Changing a minibinder against the type IV pilus assembly protein PilZ from Oleidesulfovibrio

Target sequence: MDDRRRRLRVPARYAVHLEYGGSRNRALTLDLSLRGALCIAHPPLPVGAACRFLLTLAEGYELSVDAEVVRAESDETALRFTAMSPETYAHLRNMVELLAGDADGVEAEETVPFQ

Starting binder sequence: MSAIERFRRYLEEELEELEREISGADDPKEAKRAARRFFRRVQDAFEEIKEEEPDLGEELDELLVEVHQGAISAMFLPFKHIKERREEEERRRR

Predicted complex (target, then binder):
């Protein structure tokens, strides 16, 4: 029941970086949710790898999300987000809501948890 | 001028307008409405280009990246400012 509202995946095309093993590599998202992302990465990261997902929202605004590779096929890398700050989560939520065409955004904005 | 260049110019103009609307917004709901109107207009224009130039898929994906990053950036900066104004106003009523 709880996976329907929190696992909304939206088509999203963001140029991001994946940081793994001291290297920062470009990747392109194919979709995005509050729980993870599907990316095109060359080469794909190994399954089980811990990495950082780095996304620039604007000049001077970069999100950093801890992630784990849960699937890697061909040039696709699927990430599960494992940790992020409350500020990062708020930005990511706004991104997902905006891209989804505000499917849940109107109701949720009045119920955002305090702190 | 190519269709891609026309779309980029249009996108820049719409982003500037969106930033002005968000900077003038008194609350987050106004800012969100402005961002949604921006996306609707830009998506409509994007679909028109896809119909005119069906062989430009990869270039259109790059444009979509610009659209997504630009709109989100324009939305977040003024939204934080509006929230801080509201919190200050609530403190003064005490």
């Amino acid at each position: 029941m709880d996976d329907r509202r929190r696992r909304l995946r939206v088509p999203a095309r963001y140029a991001v970086h994946l940081e793994y093993g001291g290297s920062r590599n470009r990747a392109l998202t194919l979709d995005l949710s509050l729980r993870g992302a599907l990316c095109i990465a060359h080469p794909p990261l190994p399954v089980g790898a811990a990495c950082r997902f780095l996304l620039t929202l604007a000049e001077g605004y970069e999100l950093s999300v801890d992630a784990e590779v849960v699937r890697a096929e061909s040039d696709e890398t699927a990430l599960r987000f494992t940790a992020m700050s409350p500020e990062t989560y708020a930005h990511l939520r706004n991104m997902v809501e905006l891209l989804a065409g505000d499917a849940d955004g109107v109701e949720a904005e009045e119920t955002v948890p305090f702190q | 001028m190519s269709a891609i260049e026309r779309f980029r110019r249009y996108l820049e103009e719409e982003l500037e307008e969106l930033e002005r609307e968000i900077s003038g917004a008194d609350d987050p709901k106004e800012a969100k409405r402005a961002a949604r109107r921006f996306f609707r207009r830009v998506q409509d224009a994007f679909e028109e280009i896809k119909e005119e130039e069906p062989d430009l898929g990869e270039e259109l994906d790059e444009l979509l990246v610009e659209v997504h990053q630009g709109a989100i950036s324009a939305m977040f900066l003024p939204f934080k400012h509006i929230k801080e104004r509201r919190e200050e106003e609530e403190r003064r009523r005490r």

All structures and outcomes here are computed predictions, and none has been confirmed by experiment.

1. What does F76L do in the binder's third helix? Result: The modelled interface deteriorates. The change trades an aromatic ring for a smaller aliphatic side chain, but neither version docks with confidence, so contacts cannot explain the difference. The starting design remains the parent sequence, the best so far, on which the next candidate is built.

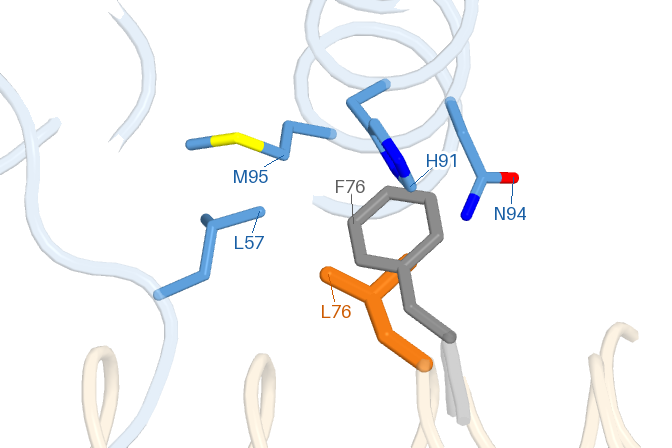
F76L near target Leu57, His91, Asn94 and Met95, with the old side chain gray, the new one orange and target residues blue. These views use one predicted model apiece and draw its polar contacts as dashes; the description keeps to bonds found in a majority of the models.

2. How does F39R, in the second helix, fare? Result: The modelled interface improves greatly, and a confident pose emerges. The new arginine hydrogen bonds to the backbone of target Leu99 and Ala100 and rests against Gly101. A target helix ends here, and its exposed carbonyls probably suit a positive hydrogen bond donor, which phenylalanine cannot supply. This candidate becomes the parent sequence.

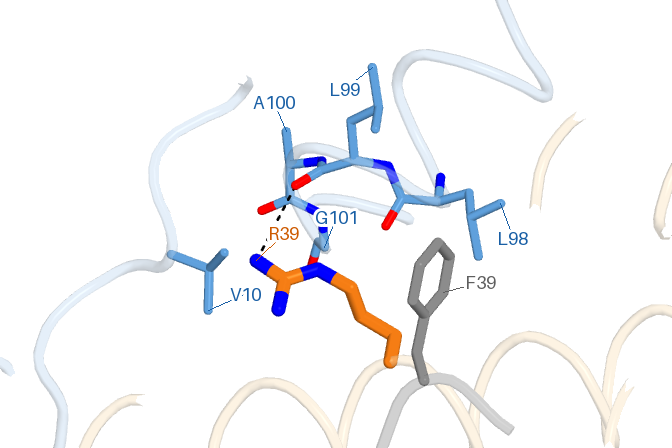
F39R with target Val10, Leu98, Leu99, Ala100 and Gly101.

3. What follows from shortening a side chain in the second helix with Q43N? Result: The modelled interface deteriorates sharply. Binder Gln43 hydrogen bonds to the backbone of target Leu8 and Val10 and lies against Val10. Asparagine keeps the amide but may lack the reach, and the candidate has no reliable pose. Gln43 stays.

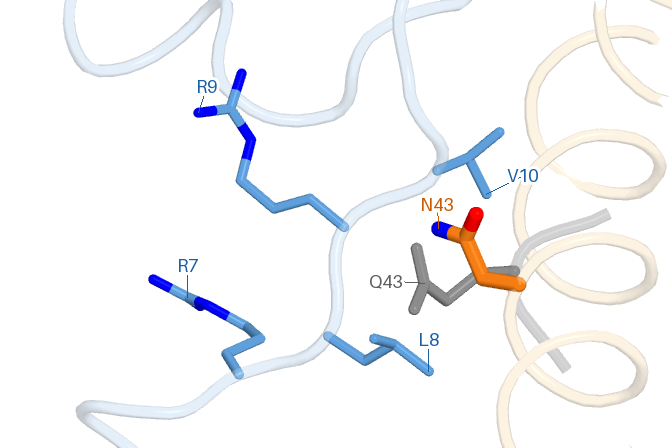
Q43N with target Arg7, Leu8, Arg9 and Val10.

4. What happens when L64F puts a ring in the third helix? Result: There is a large deterioration in the modelled interface. Binder Leu64 fits against target Val10, Pro11 and Arg13, whereas the phenylalanine version cannot be placed confidently. The rigid ring may crowd this spot, and the change is dropped.

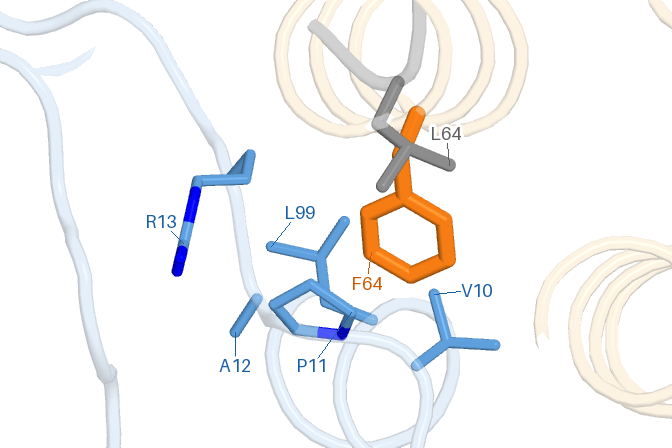
L64F, laid onto the earlier design's pose, with target Val10, Pro11, Ala12, Arg13 and Leu99.

5. How do H68Q and Q69N act together in the third helix? Result: The modelled interface deteriorates greatly, leaving no dependable pose. In the parent sequence, His68 hydrogen bonds to the backbone of target Arg13 and contacts Leu99. Binder Gln69 lies against target Tyr14 and hydrogen bonds to it and to the Thr56 backbone. This candidate cannot separate the effects of the two changes, and neither is kept.

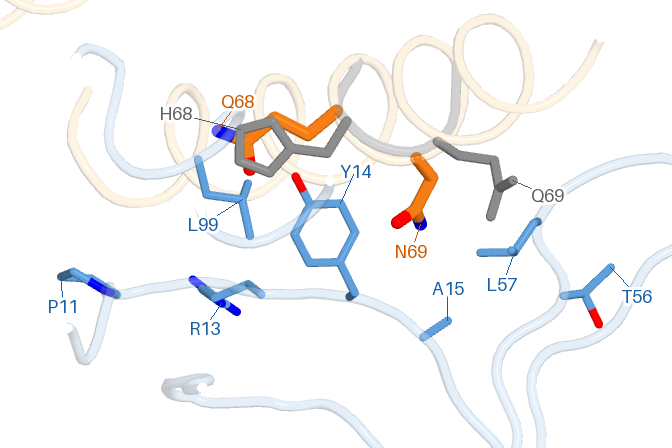
H68Q and Q69N with target Pro11, Arg13, Tyr14, Ala15, Thr56, Leu57 and Leu99.

6. What is the effect of F46L in the second helix? Result: The modelled interface deteriorates steeply. Binder Phe46 covers the target stretch of Leu8, Arg9, Val10 and Pro11, while the leucine version has no confident placement. A broad ring probably supports this stretch better than a smaller side chain, so Phe46 remains.

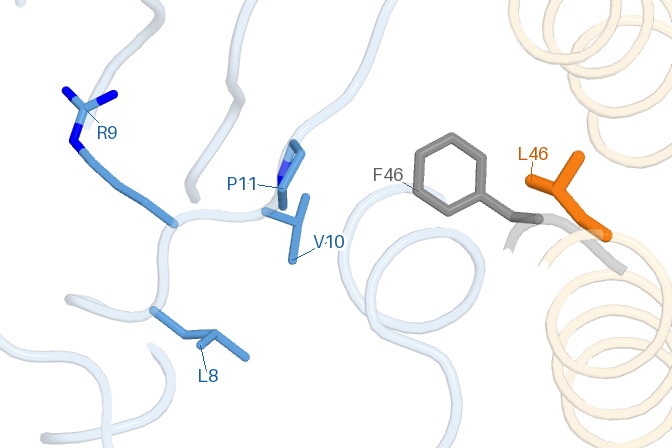
F46L with target Leu8, Arg9, Val10 and Pro11.

7. What about a smaller side chain at binder position 64, with L64V? Result: The modelled interface deteriorates heavily, and docking becomes uncertain. Valine may fall short of target Val10, Pro11 and Arg13, and it is less suited to a helix. Since both larger and smaller replacements fare badly, leucine's particular shape seems to matter, and it is retained.

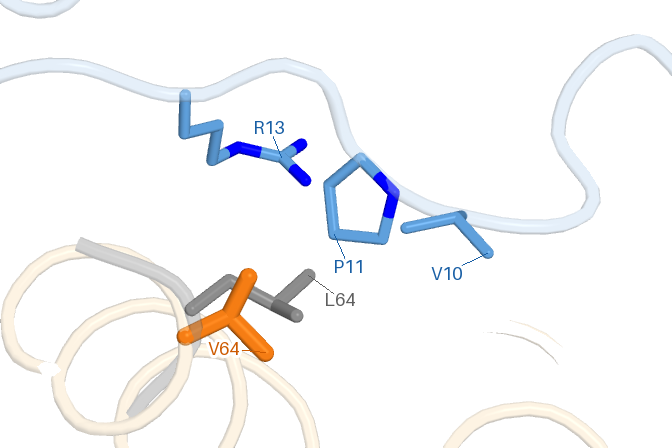
L64V with target Val10, Pro11 and Arg13.

8. What comes of pairing E51R in the second helix with K80Q in the third? Result: The modelled interface improves. Binder position 51 has no lasting target contact either way, and Gln80 only grazes target His91 and Asn94, where lysine had no stable contact. Elsewhere, binder Val65, His68 and Phe79 gain packing against target Leu28, Ala12 and Glu97, respectively. Binder Glu47 loses its salt bridge to target Arg7, while binder Lys50 and Leu64 lose touch with target Leu8 and Pro11. The benefit seems indirect and cannot be assigned to either change. Both enter the parent sequence.

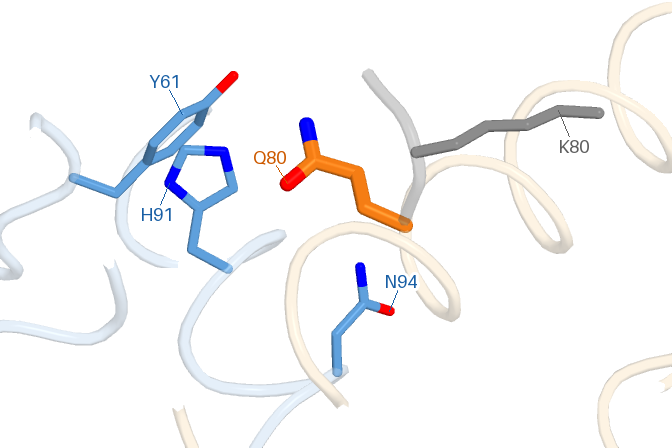
K80Q, with the old binder laid onto the new pose, near target Tyr61, His91 and Asn94.

9. Where do D61N and S73T, both in the third helix, lead? Result: The modelled interface deteriorates. Binder Asp61 forms a salt bridge with target Arg13, which neutral asparagine replaces with a hydrogen bond and packing. Binder Ser73 only brushes target Leu57 and Ala58, while threonine hydrogen bonds to the Leu57 backbone. The pose moves, adding some contacts from the second helix but pulling binder Val65 off target Leu28 and binder Phe79 off target Asn94 and Glu97. Either change could be responsible, and both are discarded.

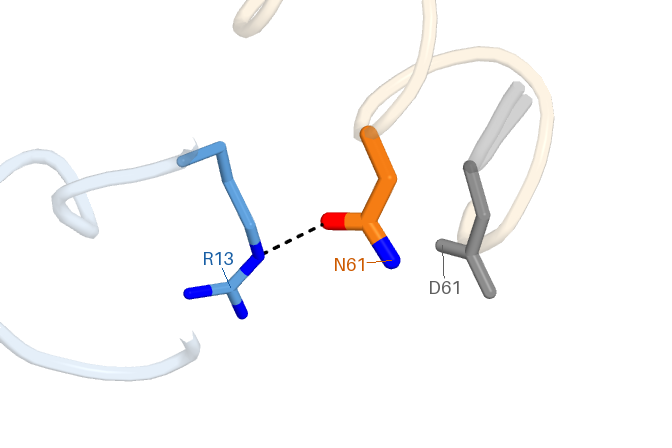
D61N with target Arg13.

10. How does the combination of R39M and F76L behave? Result: The modelled interface deteriorates greatly, and the binder shifts. Its Arg39, which here hydrogen bonds to the target Leu98 backbone and contacts Leu99, gives way to a methionine that merely rests on Leu98. Binder Leu76 keeps the ring's contacts with target Leu57 and Tyr61 but misses His91. Lost polar bonding and reduced packing may both contribute. The parent sequence stands.

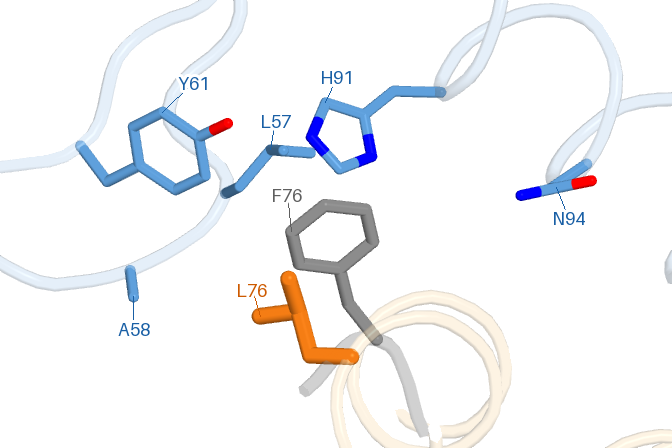
F76L with target Leu57, Ala58, Tyr61, His91 and Asn94.

11. What does F79L do farther along the third helix? Result: The modelled interface deteriorates. Binder Phe79 lies across Asn94, Glu97 and Leu98 on a target helix, whereas leucine makes no persistent contact, perhaps because it cannot span that surface. Binder Lys83 also loses its salt bridge to target Glu97. Despite new contacts from binder Arg39 and Phe46, the change is not kept.

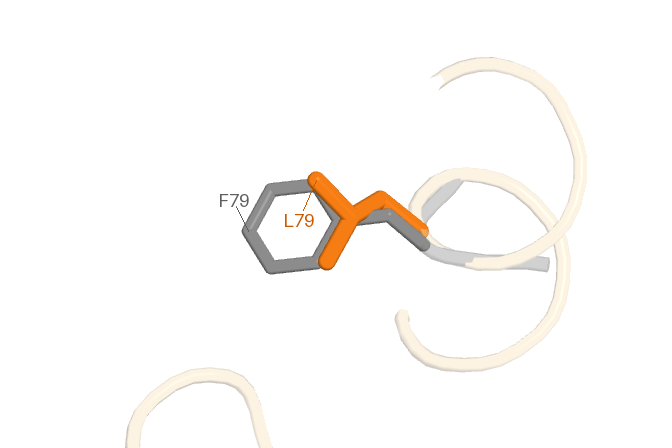
F79L, with the old binder laid onto the new pose and no target residue close enough to draw.

12. What happens with E47K in the second helix and Q69H in the third? Result: The modelled interface deteriorates severely, and no trustworthy pose remains. Binder Glu47 only skims target Leu8, as binder Gln69 does target Ala15, so lost contacts explain little. A positive charge near the target's arginine-rich N-terminus or a ring beside its strand could each interfere. Neither change is carried forward.

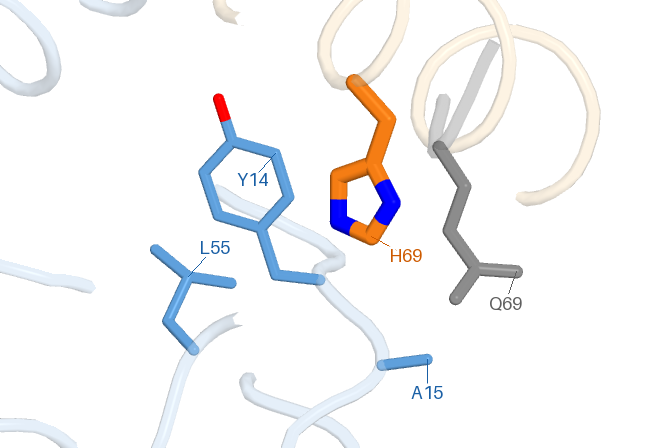
Q69H with target Tyr14, Ala15 and Leu55.

13. How does Q69N fare by itself? Result: The modelled interface improves greatly. Where glutamine hardly reaches a contact with target Ala15, asparagine nestles against Tyr14 and Ala15 and hydrogen bonds to the Ala15 backbone. The shorter amide seems to fit this strand more closely. Binder Val65 and Ile72 also gain packing on target Ala15 and Leu55, respectively, although binder Gln43 lets go of target Leu8 and Val10, and binder Phe79 leaves target Glu97. This casts suspicion on H68Q in candidate 5, though that had a different parent sequence. Q69N is carried forward.

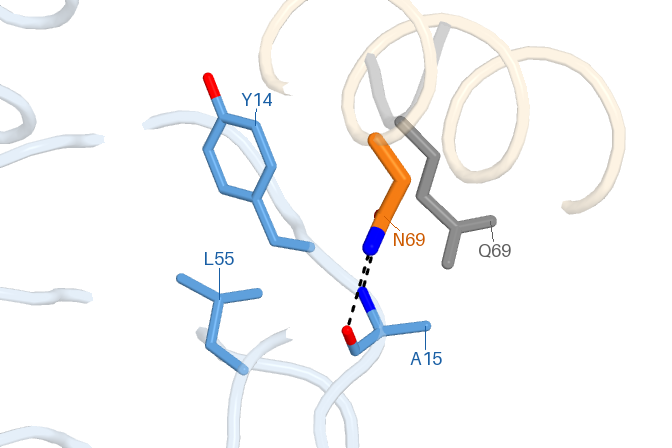
Q69N with target Tyr14, Ala15 and Leu55.

14. What does F76L do in this parent sequence? Result: The modelled interface deteriorates sharply, with no confident docking. Binder Phe76 sits among target Leu57, His91 and Met95, bridging a strand and a helix. Leucine is probably too small for that space, consistent with the decline in every candidate carrying it. Phe76 stays.

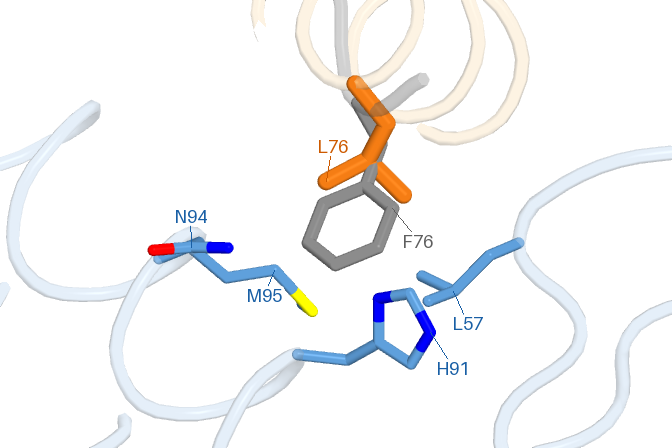
F76L with target Leu57, His91, Asn94 and Met95.

15. What follows from R33K in the second helix together with F79Y? Result: A large deterioration of the modelled interface comes with a displaced pose. Binder Arg33 forms a salt bridge with target Asp104, and binder Phe79 contacts target Asn94 and Leu98. Neither replacement holds a steady contact, and binder Glu62 loses its salt bridge to target Arg26. Lysine's smaller charged group or tyrosine's added hydroxyl could be the cause. Both changes are dropped.

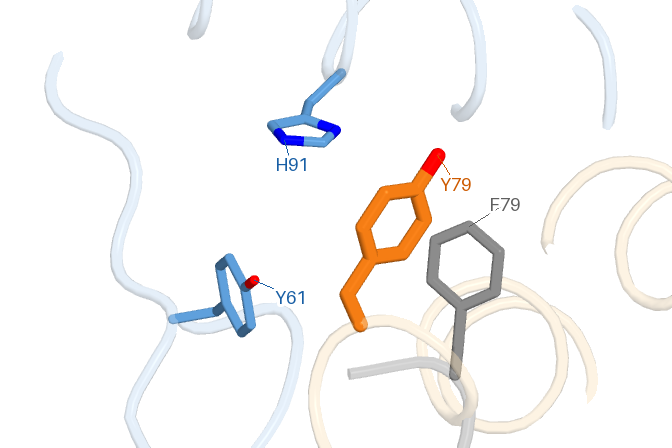
F79Y, with the old binder laid onto the new pose, near target Tyr61 and His91.

16. What is the effect of P28K, near the start of the second helix? Result: The modelled interface deteriorates greatly. Binder Pro28 has no regular target contact, while lysine forms a salt bridge with target Glu97, and binder Gln43 regains its backbone hydrogen bonds. However, binder Lys83 loses its own bridge to Glu97. The contacts do not explain so large a decline; proline may help shape the start of the helix. Pro28 remains.

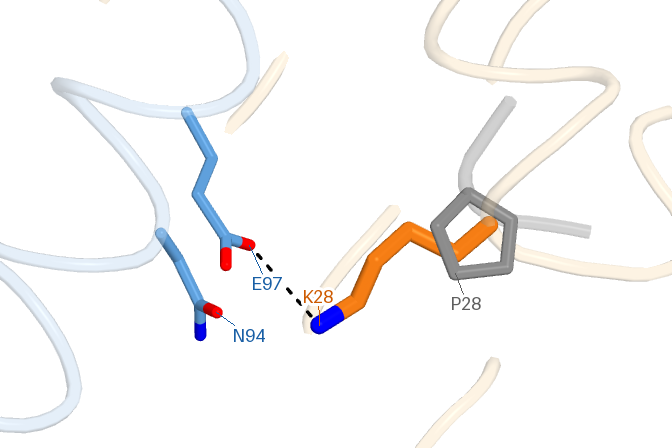
P28K with target Asn94 and Glu97.

17. Does removing a charge from the second helix with E48A matter? Result: The modelled interface is essentially unchanged. Neither side chain engages the target consistently, and added packing between binder Phe79 and target Glu97 brings no clear benefit. The parent sequence is retained.

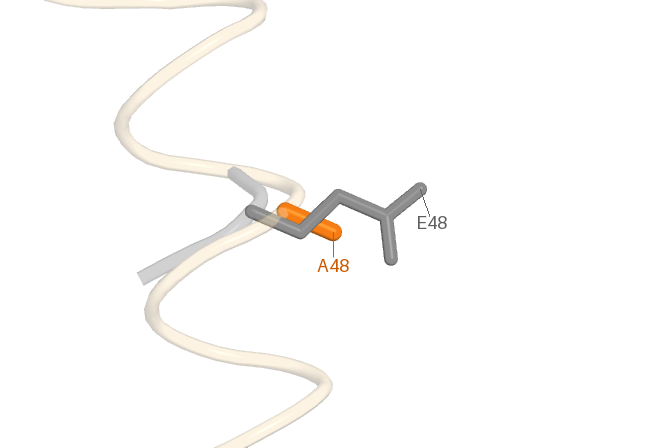
E48A, with no target residue close enough to draw.

18. What does I22L do in the first helix? Result: The modelled interface holds about level. These similar hydrophobic side chains both lack a sustained target contact, which probably explains the small effect. The change is not adopted.

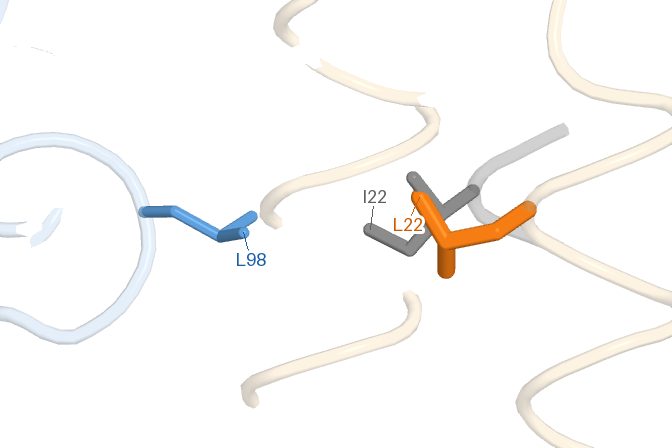
I22L with target Leu98.

The best design overall is candidate 13, carrying F39R, E51R, K80Q and Q69N. Its modelled interface is confidently predicted and greatly improved over the start.

Final binder sequence: MSAIERFRRYLEEELEELEREISGADDPKEAKRAARRFRRRVQDAFEEIKREEPDLGEELDELLVEVHNGAISAMFLPFQHIKERREEEERRRR

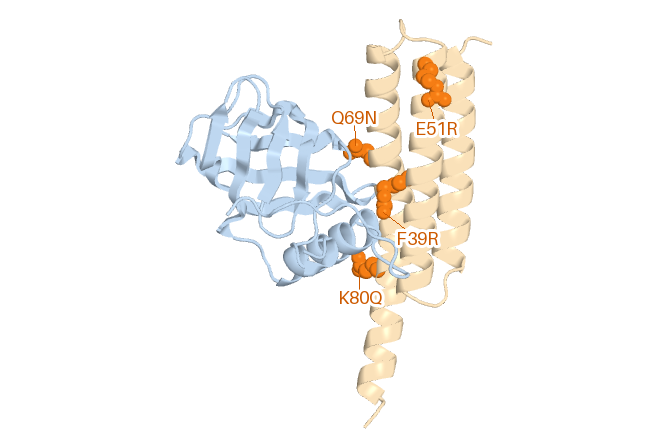
The whole final complex, with the target pale blue, the binder pale orange and side chains that differ from the start as orange spheres.

What does this target want from a binder? The predictions favor arginine at binder position 39, where it meets exposed backbone at the end of the target helix around Leu99 and Ala100. They favor a short amide at 69, hydrogen bonded to the target strand at Ala15, beside a His68 that bonds to the target Arg13 backbone. Phenylalanine is preferred at 76, among target Leu57, His91 and Met95, and at 79, against target Asn94 and Leu98.

Binder Val65, Ile72, Met75 and Leu77 extend the hydrophobic face, though none is varied here. Salt bridges surround it, joining binder Arg33 and Arg36 to target Asp104, binder Glu62 to target Arg26, and binder Lys83 to target Glu97.

The predictions argue against shrinking binder Phe46, Phe76 or Phe79 to leucine, resizing Leu64, shortening Gln43 or replacing Pro28 with lysine. Several of these residues make no steady target contact in the final model, so a lack of contact does not guarantee that a position is free to change. Nor does a new salt bridge or hydrogen bond guarantee a better modelled interface.